# Nanobody substitutions at the interface with ClpS

The target was the ATP-dependent Clp protease adaptor ClpS from Bacteroidota.

Target sequence: MFIDQKTEGEVREEVISTTKDIKDLILFNDDVHTFDFVIKSLMRICSHSAEQAEQSAYIVHNNGKCTVKHGEVSKIKPMCKALTDQGLTAEVK

Starting nanobody, numbered sequentially along the chain: QVQLVESGGGLVQAGGSLRLSCAASGSISNFFAMGWYRQAPGKQRELVATIFSGGSTIYADSVKGRFTISRDNAKNTVYLQMNSLKPEDTAVYYCRHLDYDSRSNSDYWGQGTQVTVSS

In silico complex, binder last:
């Protein structure tokens, strides 16, 4: 009759491995890209609404940077790479 | 090229109201944002309010509840209704215009209009 120290150990390990690590994705200003390009990139990559993307692009322009996503590092790291692959300047902090 | 003409500034007593206007002309078909900034003597220029082409707005904390930005699309004119004015609101107010295809060097600014609030 096997039930299953293995199954419970595997569940604990999976639960531990899914413990979230919360970070910010920060977009920085550059002198190269248009507002249209930045807005479309934020909508596509970060799932911004048009309103969110417009406000974020404006804040980046006006203040030099803007947090564009907040969440689990496992989810925002791919977004950061996608932004930098477009030539934008972004960091996870 | 975009030209911006501000009007509506002046001298007003504290607690009073003014309405600023900024008319945009020229190549304005790709409008992204228009807004107001102000600069008091010895201080840096600061955001007051901005309206986006989609109608959303941003306000500086110091003016929320007192100032309202709006736009007349037919006239390409942006207004700033300023109520409950304080001496601290004394500044030159500048209109700003941004296009969607602008980069950092494509900002258009008006010449400014003086607002003076006496106590």
């Amino acid at each position: 009759m096997f039930i299953d120290q293995k199954t419970e150990g595997e569940v604990r390990e999976e639960v531990i491995s899914t413990t979230k690590d919360i970070k910010d994705l920060i977009l920085f200003n550059d002198d190269v890209h248009t507002f249209d390009f930045v807005i479309k990139s934020l909508m596509r990559i970060c799932s911004h609404s048009a309103e969110q993307a417009e406000q974020s692009a404006y804040i980046v322009h006006n203040n030099g940077k803007c947090t564009v996503k907040h969440g689990e590092v496992s989810k925002i790291k791919p977004m950061c790479k996608a932004l930098t692959d477009q030539g934008l300047t972004a960091e996870v902090k | 090229q975009v030209q911006l003409v501000e009007s509506g500034g002046g001298l007003v007593q504290a607690g009073g109201s003014l309405r600023l206007s900024c008319a945009a002309s020229g190549s304005i078909s790709n409008f992204f944002a228009m807004g107001w900034y102000r600069q008091a003597p010895g201080k840096q220029r600061e955001l007051v309010a901005t309206i986006f082409s989609g109608g959303s707005t941003i306000y500086a904390d110091s003016v929320k509840g007192r100032f309202t930005i709006s736009r007349d699309n037919a006239k390409n004119t942006v207004y700033l209704q300023m109520n409950s004015l304080k001496p601290e609101d004394t500044a030159v107010y500048y209109c700003r215009h941004l296009d969607y295809d602008s980069r950092s060097n494509s900002d258009y600014w008006g010449q400014g209009t003086q607002v003076t609030v006496s106590s």

All structures and binding effects reported here were predicted by computation rather than measured.

## CDR3 position 98

The first mutant, Leu98Lys in the binder's CDR3, was predicted to weaken binding relative to the starting design. Leu98 had rested against target Phe35, Tyr58 and His61, whereas the lysine mutant could not be placed reliably on the target. A long, positively charged side chain may have been a poor match for this aromatic patch.

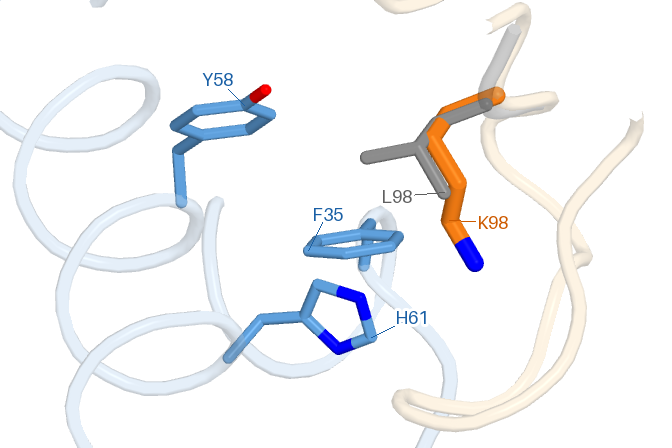
Leu98Lys is shown with the old side chain in gray, the new one in orange, and target Phe35, Tyr58 and His61 in blue. The close-ups each come from a single predicted structure, whose polar contacts are dashed; the description keeps to bonds found in a majority of the models.

Leu98Asp appeared neutral for predicted binding, and the starting design remained the running best. Aspartate kept only the contact with target Phe35, while binder Phe32 gained one with target Tyr58. That gain may have offset the shorter side chain, suggesting that position 98 did not strictly require a hydrophobic residue.

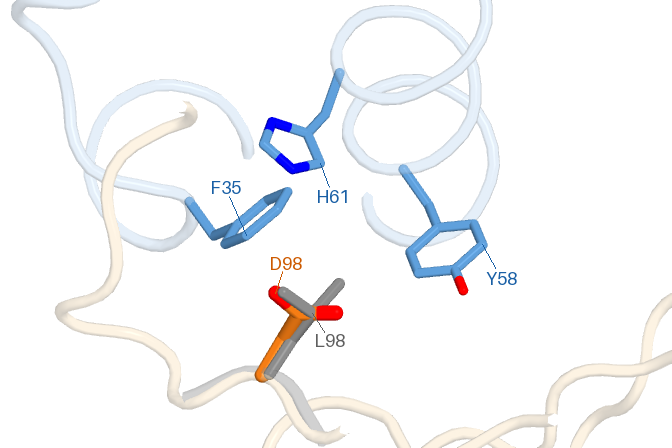
Leu98Asp is shown beside target Phe35, Tyr58 and His61.

## CDR1 and CDR2 against the target helices

The predicted binding of Phe32Tyr/Phe52His fell far below that of the running best. In CDR1, Phe32 had contacted target Phe35, Ile39 and Glu54; in CDR2, Phe52 had lain against target Glu54, Gln55 and Tyr58. No dependable complex emerged for the mutant. Both rings became more polar, which may have disturbed packing, but their effects could not be separated.

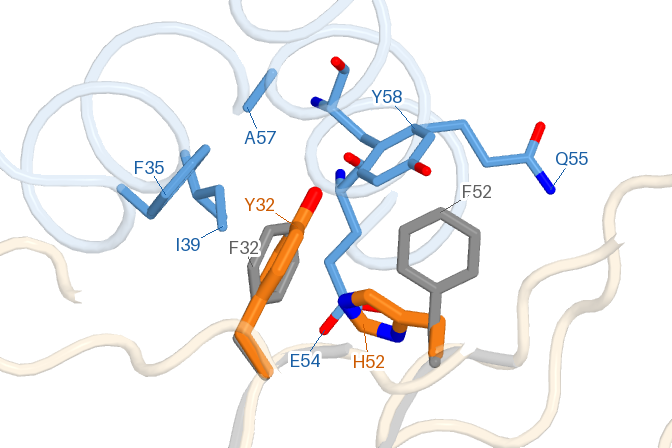
Phe32Tyr/Phe52His is overlaid on the earlier pose, with target Phe35, Ile39, Glu54, Gln55, Ala57 and Tyr58.

The next mutant, Phe52Val, was predicted to impair binding severely. Its position on the target was uncertain, so no new contacts could be assigned. Valine was probably too short to cover the helical surface formed by target Glu54, Gln55 and Tyr58.

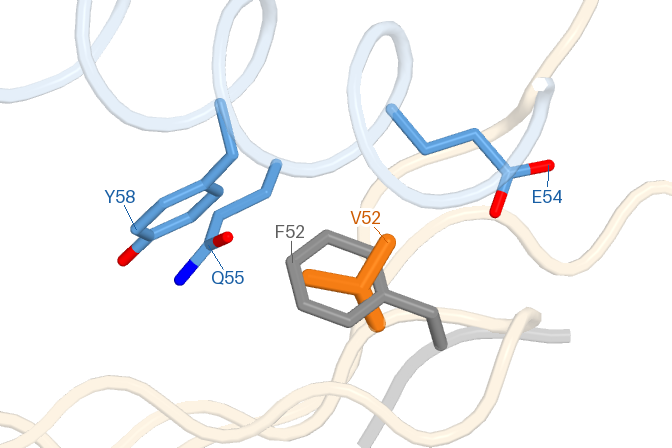
Phe52Val is shown beside target Glu54, Gln55 and Tyr58.

Phe52Ile appeared to help modelled binding and became the running best. Isoleucine preserved the contacts with target Glu54, Gln55 and Tyr58. Binder Phe32 and Arg96 gained packing against target Tyr58 and His61, respectively, while binder Ser56 lost target Glu51. With one more carbon than valine, isoleucine may have been just large enough to fill the site without an aromatic ring.

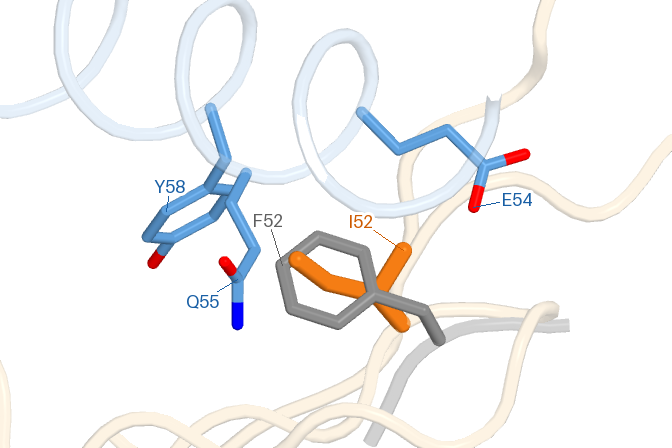
Phe52Ile is shown beside target Glu54, Gln55 and Tyr58.

## The loops around target Glu54 and Phe35

Gly54Ser/Ser104Gly outperformed the running best in predicted binding, and both substitutions were carried forward. In CDR2, Ser54 formed a hydrogen bond to target Glu54, which glycine had only grazed. In CDR3, Gly104 gave up the serine's hydrogen bonds to target Asn29 and His61 and merely brushed target Thr34.

Elsewhere, binder Phe32 and Ser56 gained contacts with target Ala57 and Glu51, respectively. Binder Arg96 exchanged packing against target His61 for a hydrogen bond to Asn62, and binder Tyr100 lost its backbone bonds to target Phe35 and Asp36. The benefit could have come from the new hydroxyl, a rearranged CDR3, or both.

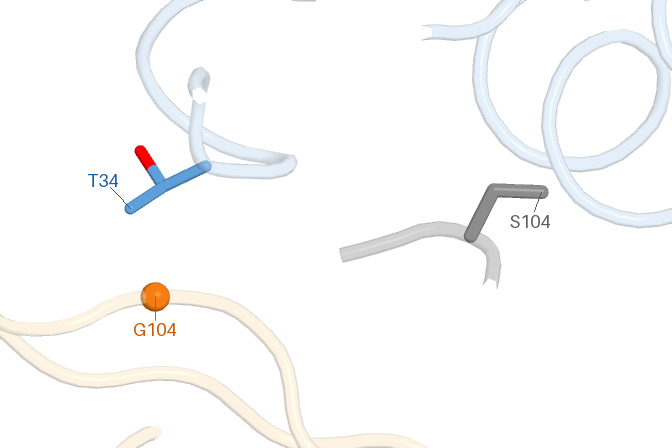
Ser104Gly is shown near target Thr34, with the old binder overlaid on the new pose.

The following mutant, Ser53Lys/Asp99Ser, was predicted to strengthen binding and became the running best. Ser53 in CDR2 had scarcely reached target Glu54, whereas lysine lay against it and formed a salt bridge. Binder position 99 stayed in marginal contact with target Phe35. Both substitutions made the binder more positive, which plausibly suited this acidic region, although neither was tested alone.

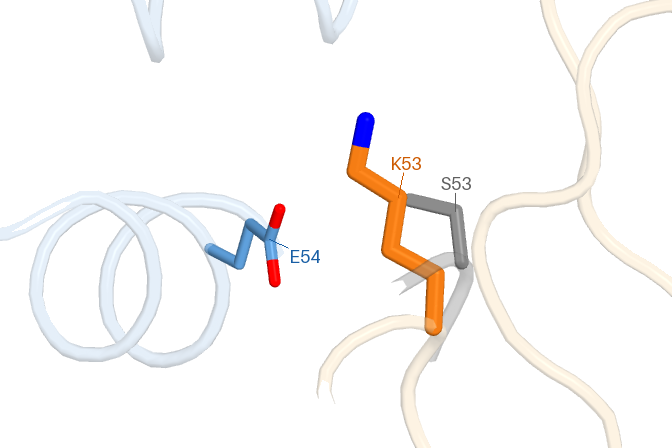
Ser53Lys is shown beside target Glu54.

Phe32Met/Ser54Arg appeared strongly detrimental to computed binding. Met32 retained most of the phenylalanine's contacts but lost target Ile39. Arg54 replaced the serine's hydrogen bonds to target Glu54 with a salt bridge, and its packing shifted from target Glu51 to Ala50 and Glu54. Binder Ser56 also lost target Gln55. The added charge pair apparently could not make up for the missing ring, the lost hydrogen bonds, or both.

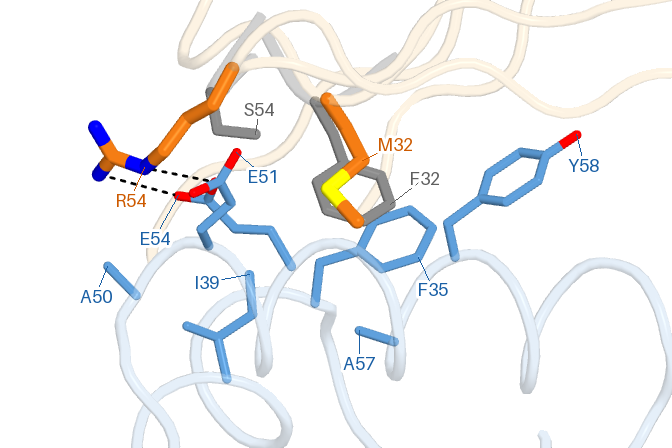
Phe32Met/Ser54Arg is shown with target residues including Phe35, Ile39, Ala50, Glu51 and Glu54.

Ile52Lys/Asn105Val greatly underperformed the running best in predicted binding. Ile52 had covered target Glu54, Gln55 and Tyr58, while Asn105 in CDR3 had contacted target Thr34 and Phe35 and bonded to the latter's backbone. The mutant had no reliable binding geometry. Either a charge in the packing site at 52 or loss of the amide at 105 could have been responsible.

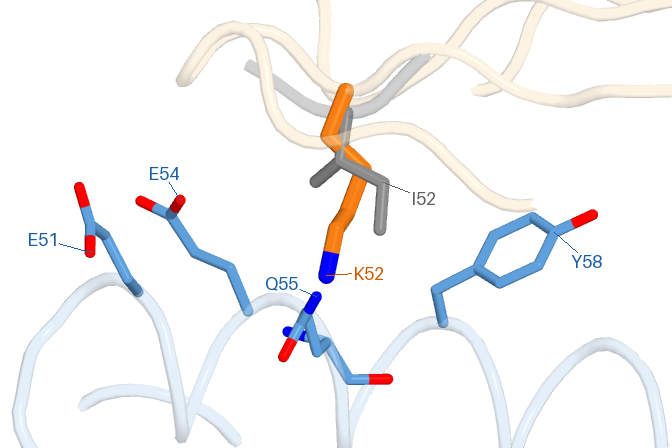
Ile52Lys is overlaid on the earlier pose, with target Glu51, Glu54, Gln55 and Tyr58.

## The aromatic patch and the CDR2 rim

The next pair, Ser56Asp/Leu98Tyr, was predicted to weaken binding sharply. Ser56 in CDR2 had touched target Gln55, and Leu98 had sat among target Phe35, Tyr58 and His61; the mutant's contacts were unresolved. Tyrosine may have crowded that patch, or aspartate may have been repelled by target Glu51 and Glu54.

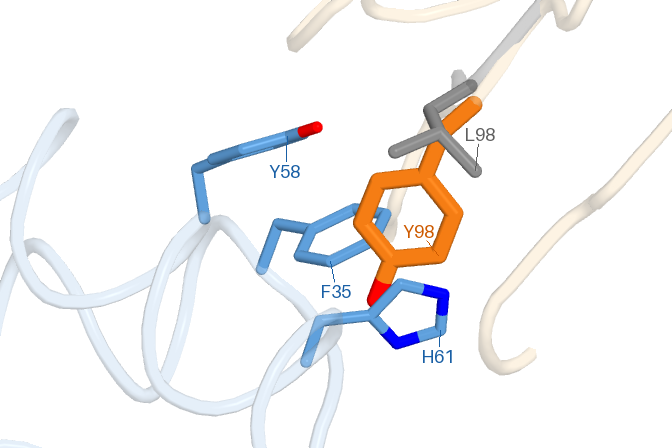
Leu98Tyr is overlaid on the earlier pose, with target Phe35, Tyr58 and His61.

Ser54Gly/Gly104Thr seemed to leave predicted binding about the same and was not retained. Gly54 lost the hydrogen bonds to target Glu54 and the contact with Glu51, while Thr104, like glycine, only skimmed target Thr34. The contacts did not explain the neutral result, which cautioned against crediting Ser54 alone for the earlier gain.

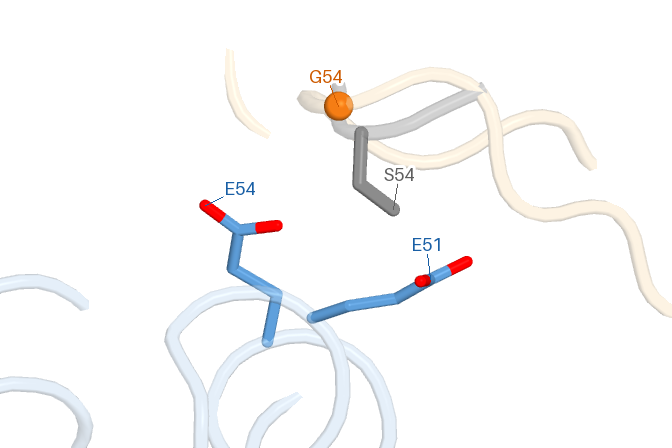
Ser54Gly is shown beside target Glu51 and Glu54.

The modelled binding of Leu98Gly/Asp107Gln was far poorer than that of the running best. Glycine removed the side chain that met target Phe35, Tyr58 and His61, and glutamine replaced a CDR3 carboxylate that had hydrogen-bonded to target His61. No trustworthy pose was obtained. An unfilled patch, a looser loop or the altered bond might each have contributed.

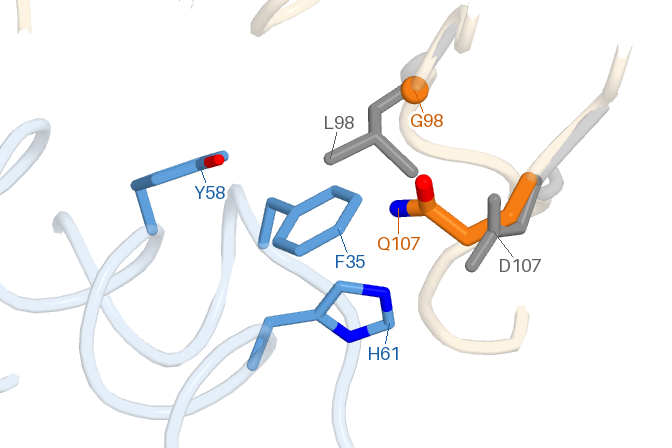
Leu98Gly/Asp107Gln is overlaid on the earlier pose, with target Phe35, Tyr58 and His61.

## CDR3 near target Phe35 and Asp36

Another CDR3 mutant, Ser99Ile/Tyr100Asn, was predicted to reduce binding substantially. Position 99 remained peripheral. Tyr100 had leaned on target Phe35 and Asp36, whereas asparagine bonded to both backbones and the Asp36 side chain but no longer packed against Phe35. Binder Lys53 gained a salt bridge to target Asp36, while the losses included binder Phe32's contact with target Ala57 and framework Tyr37's packing against target Asn62. The new polar contacts may have been worth less than the packing they replaced.

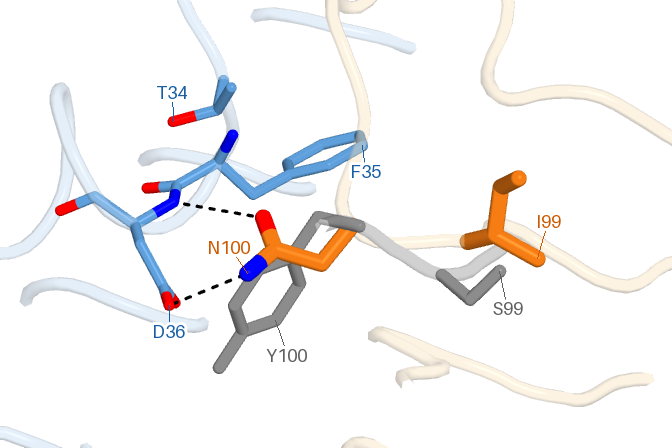
Ser99Ile/Tyr100Asn is shown beside target Thr34, Phe35 and Asp36.

Phe32Ile/Tyr100Phe appeared very unfavorable for computed binding. Phe32 had spanned target Phe35, Ile39, Glu54, Ala57 and Tyr58, and Tyr100 had met target Phe35 and Asp36. The mutant could not be positioned with confidence. Branched isoleucine may have failed to bridge the helices as the flat ring did, although loss of the tyrosine hydroxyl could also have mattered.

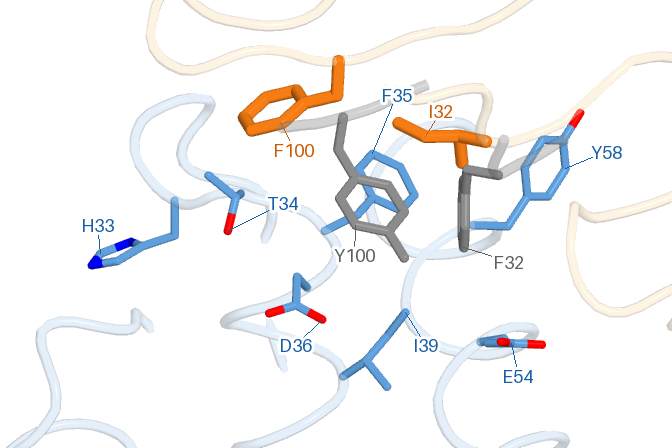
Phe32Ile/Tyr100Phe is shown with target residues including Phe35, Asp36, Ile39, Glu54 and Tyr58.

Tyr100Arg/Gly104Asn trailed the running best by a wide margin in predicted binding. Arg100 formed salt bridges with target Asp36 and Glu54 and backbone bonds with Phe35 and Asp36, while Asn104 bonded to target Asn29, Asp30 and His61. However, position 100 stopped packing against target Phe35, and binder Tyr37, Lys53 and Ser56 lost packing against target Asn62, Glu54 and Gln55, respectively. Polar groups must shed water to pair, so the added bonds may have returned too little to cover these losses.

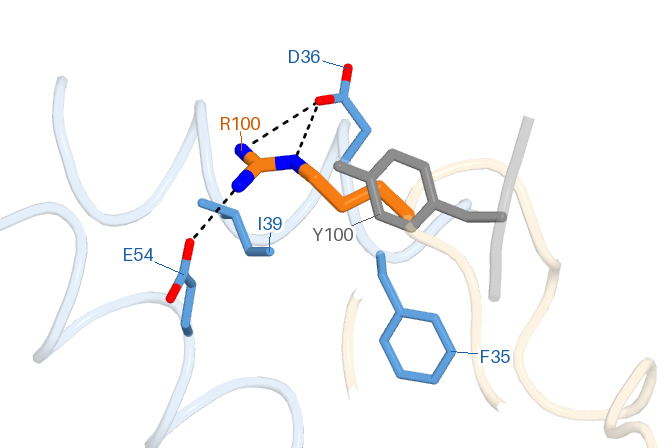
Tyr100Arg is shown beside target Phe35, Asp36, Ile39 and Glu54.

The single substitution Ser106Phe was predicted to leave binding essentially unchanged and was not kept. Neither residue made a persistent contact with the target, so the added ring in CDR3 presumably had nothing to engage.

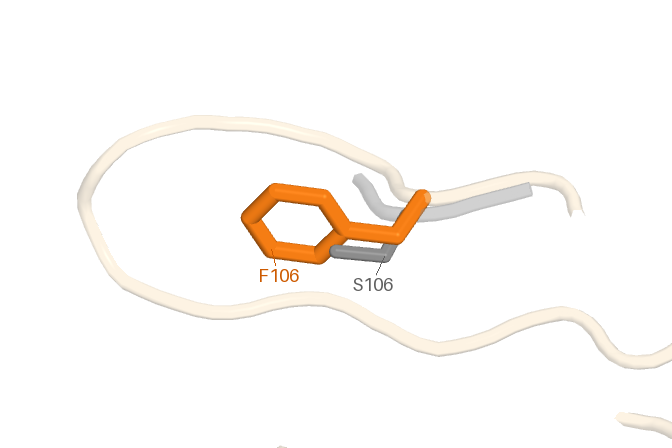
Ser106Phe is shown with no target residue close enough to be drawn.

## CDR2 and CDR3 along the acidic surface

Ile52Phe/Lys53Arg appeared to improve modelled binding and became the running best. The restored Phe52 contacted target Glu54, Gln55 and Tyr58, as isoleucine had, while Arg53 moved the salt bridge from target Glu54 to Asp36. Binder Thr50 gained a hydrogen bond to target Tyr58, and binder Tyr100 reached target Thr34; binder Ala33 and Tyr37 lost target Tyr58 and Asn62, respectively. Because isoleucine had earlier been favored over phenylalanine, the preference at 52 may have depended on its neighbors, or arginine may have outweighed a cost there.

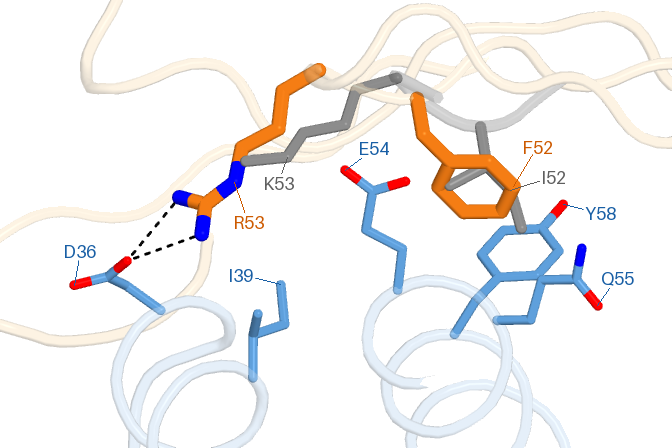
Ile52Phe/Lys53Arg is shown beside target Asp36, Ile39, Glu54, Gln55 and Tyr58.

The predicted binding of Ser54Asp/Tyr100Phe fell far short of the running best. Ser54 had hydrogen-bonded to target Glu54, and Tyr100 had covered target Thr34, Phe35 and Asp36. The mutant yielded no dependable complex. Repulsion between the new aspartate and target Glu54 was a plausible cause, but Tyr100Phe had now occurred in two strongly disfavored pairs and could not be assumed harmless.

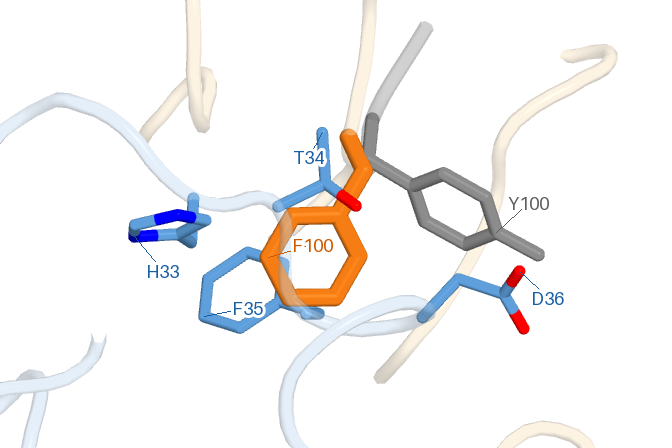
Tyr100Phe is overlaid on the earlier pose, with target His33, Thr34, Phe35 and Asp36.

The pair Ser56Arg/Leu98Met was predicted to weaken binding. Arg56 kept the contact with target Glu51 but exchanged a hydrogen bond to Glu54 for packing and bonding with Gln55, which binder Phe52 no longer touched. Met98 retained target Phe35 and Tyr58 but lost His61. Either flexible side chain may have fitted less snugly than the compact one it replaced.

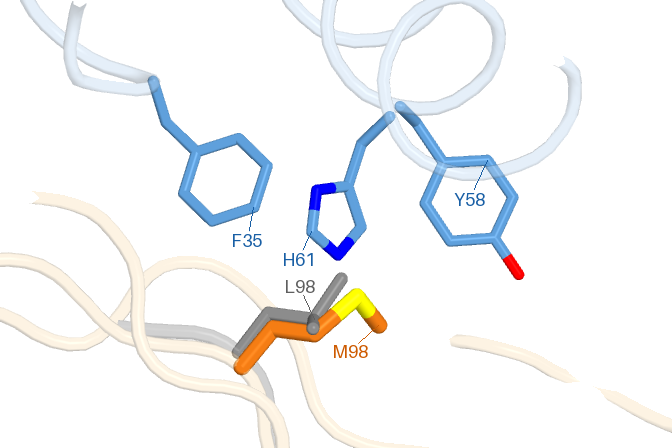
Leu98Met is shown beside target Phe35, Tyr58 and His61.

## The complete interface

The best design overall was the Ile52Phe/Lys53Arg mutant, which differed from the start by Ser53Arg/Gly54Ser/Asp99Ser/Ser104Gly. Its predicted binding was far better than that of the starting design, and its interface was modelled with confidence.

Final sequence: QVQLVESGGGLVQAGGSLRLSCAASGSISNFFAMGWYRQAPGKQRELVATIFRSGSTIYADSVKGRFTISRDNAKNTVYLQMNSLKPEDTAVYYCRHLSYDSRGNSDYWGQGTQVTVSS

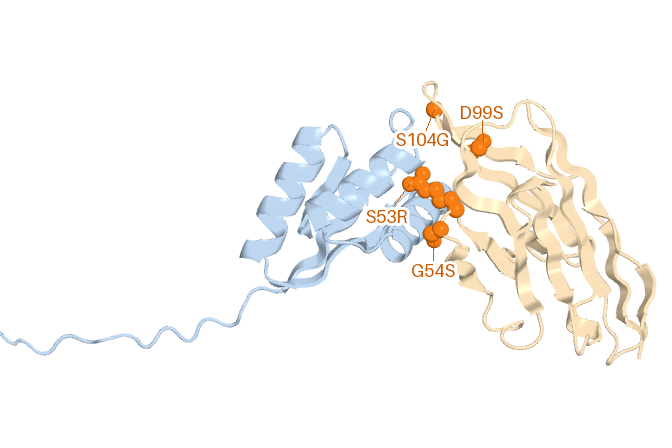
The final complex is shown with the target in pale blue, the binder in pale orange, and side chains that differ from the start as orange spheres.

The predictions favored close packing around target Phe35 and Tyr58, carried by binder Phe32, phenylalanine or isoleucine at 52, Leu98 and Tyr100, although aspartate was tolerated at 98. Around this core, they favored lysine or arginine at binder position 53 facing target Glu54 or Asp36, with small, uncharged residues at binder positions 54 and 56. Hydrogen bonds completed the final interface, linking binder Tyr37 and Thr50 to target Tyr58, binder Arg96 to target Asn62, binder Asn105 to the target backbone, and binder Asp107 to target His61.

The clearest substitutions to avoid were valine at 52 and lysine at 98, each disfavored alone. The predictions also disfavored pairs that replaced Phe32 or Tyr100, put a polar residue at 52, charged position 54 or 56, or placed glycine, tyrosine or methionine at 98. Additional salt bridges and hydrogen bonds did not rescue predicted binding in mutants that gave up the aromatic ring at 32 or 100.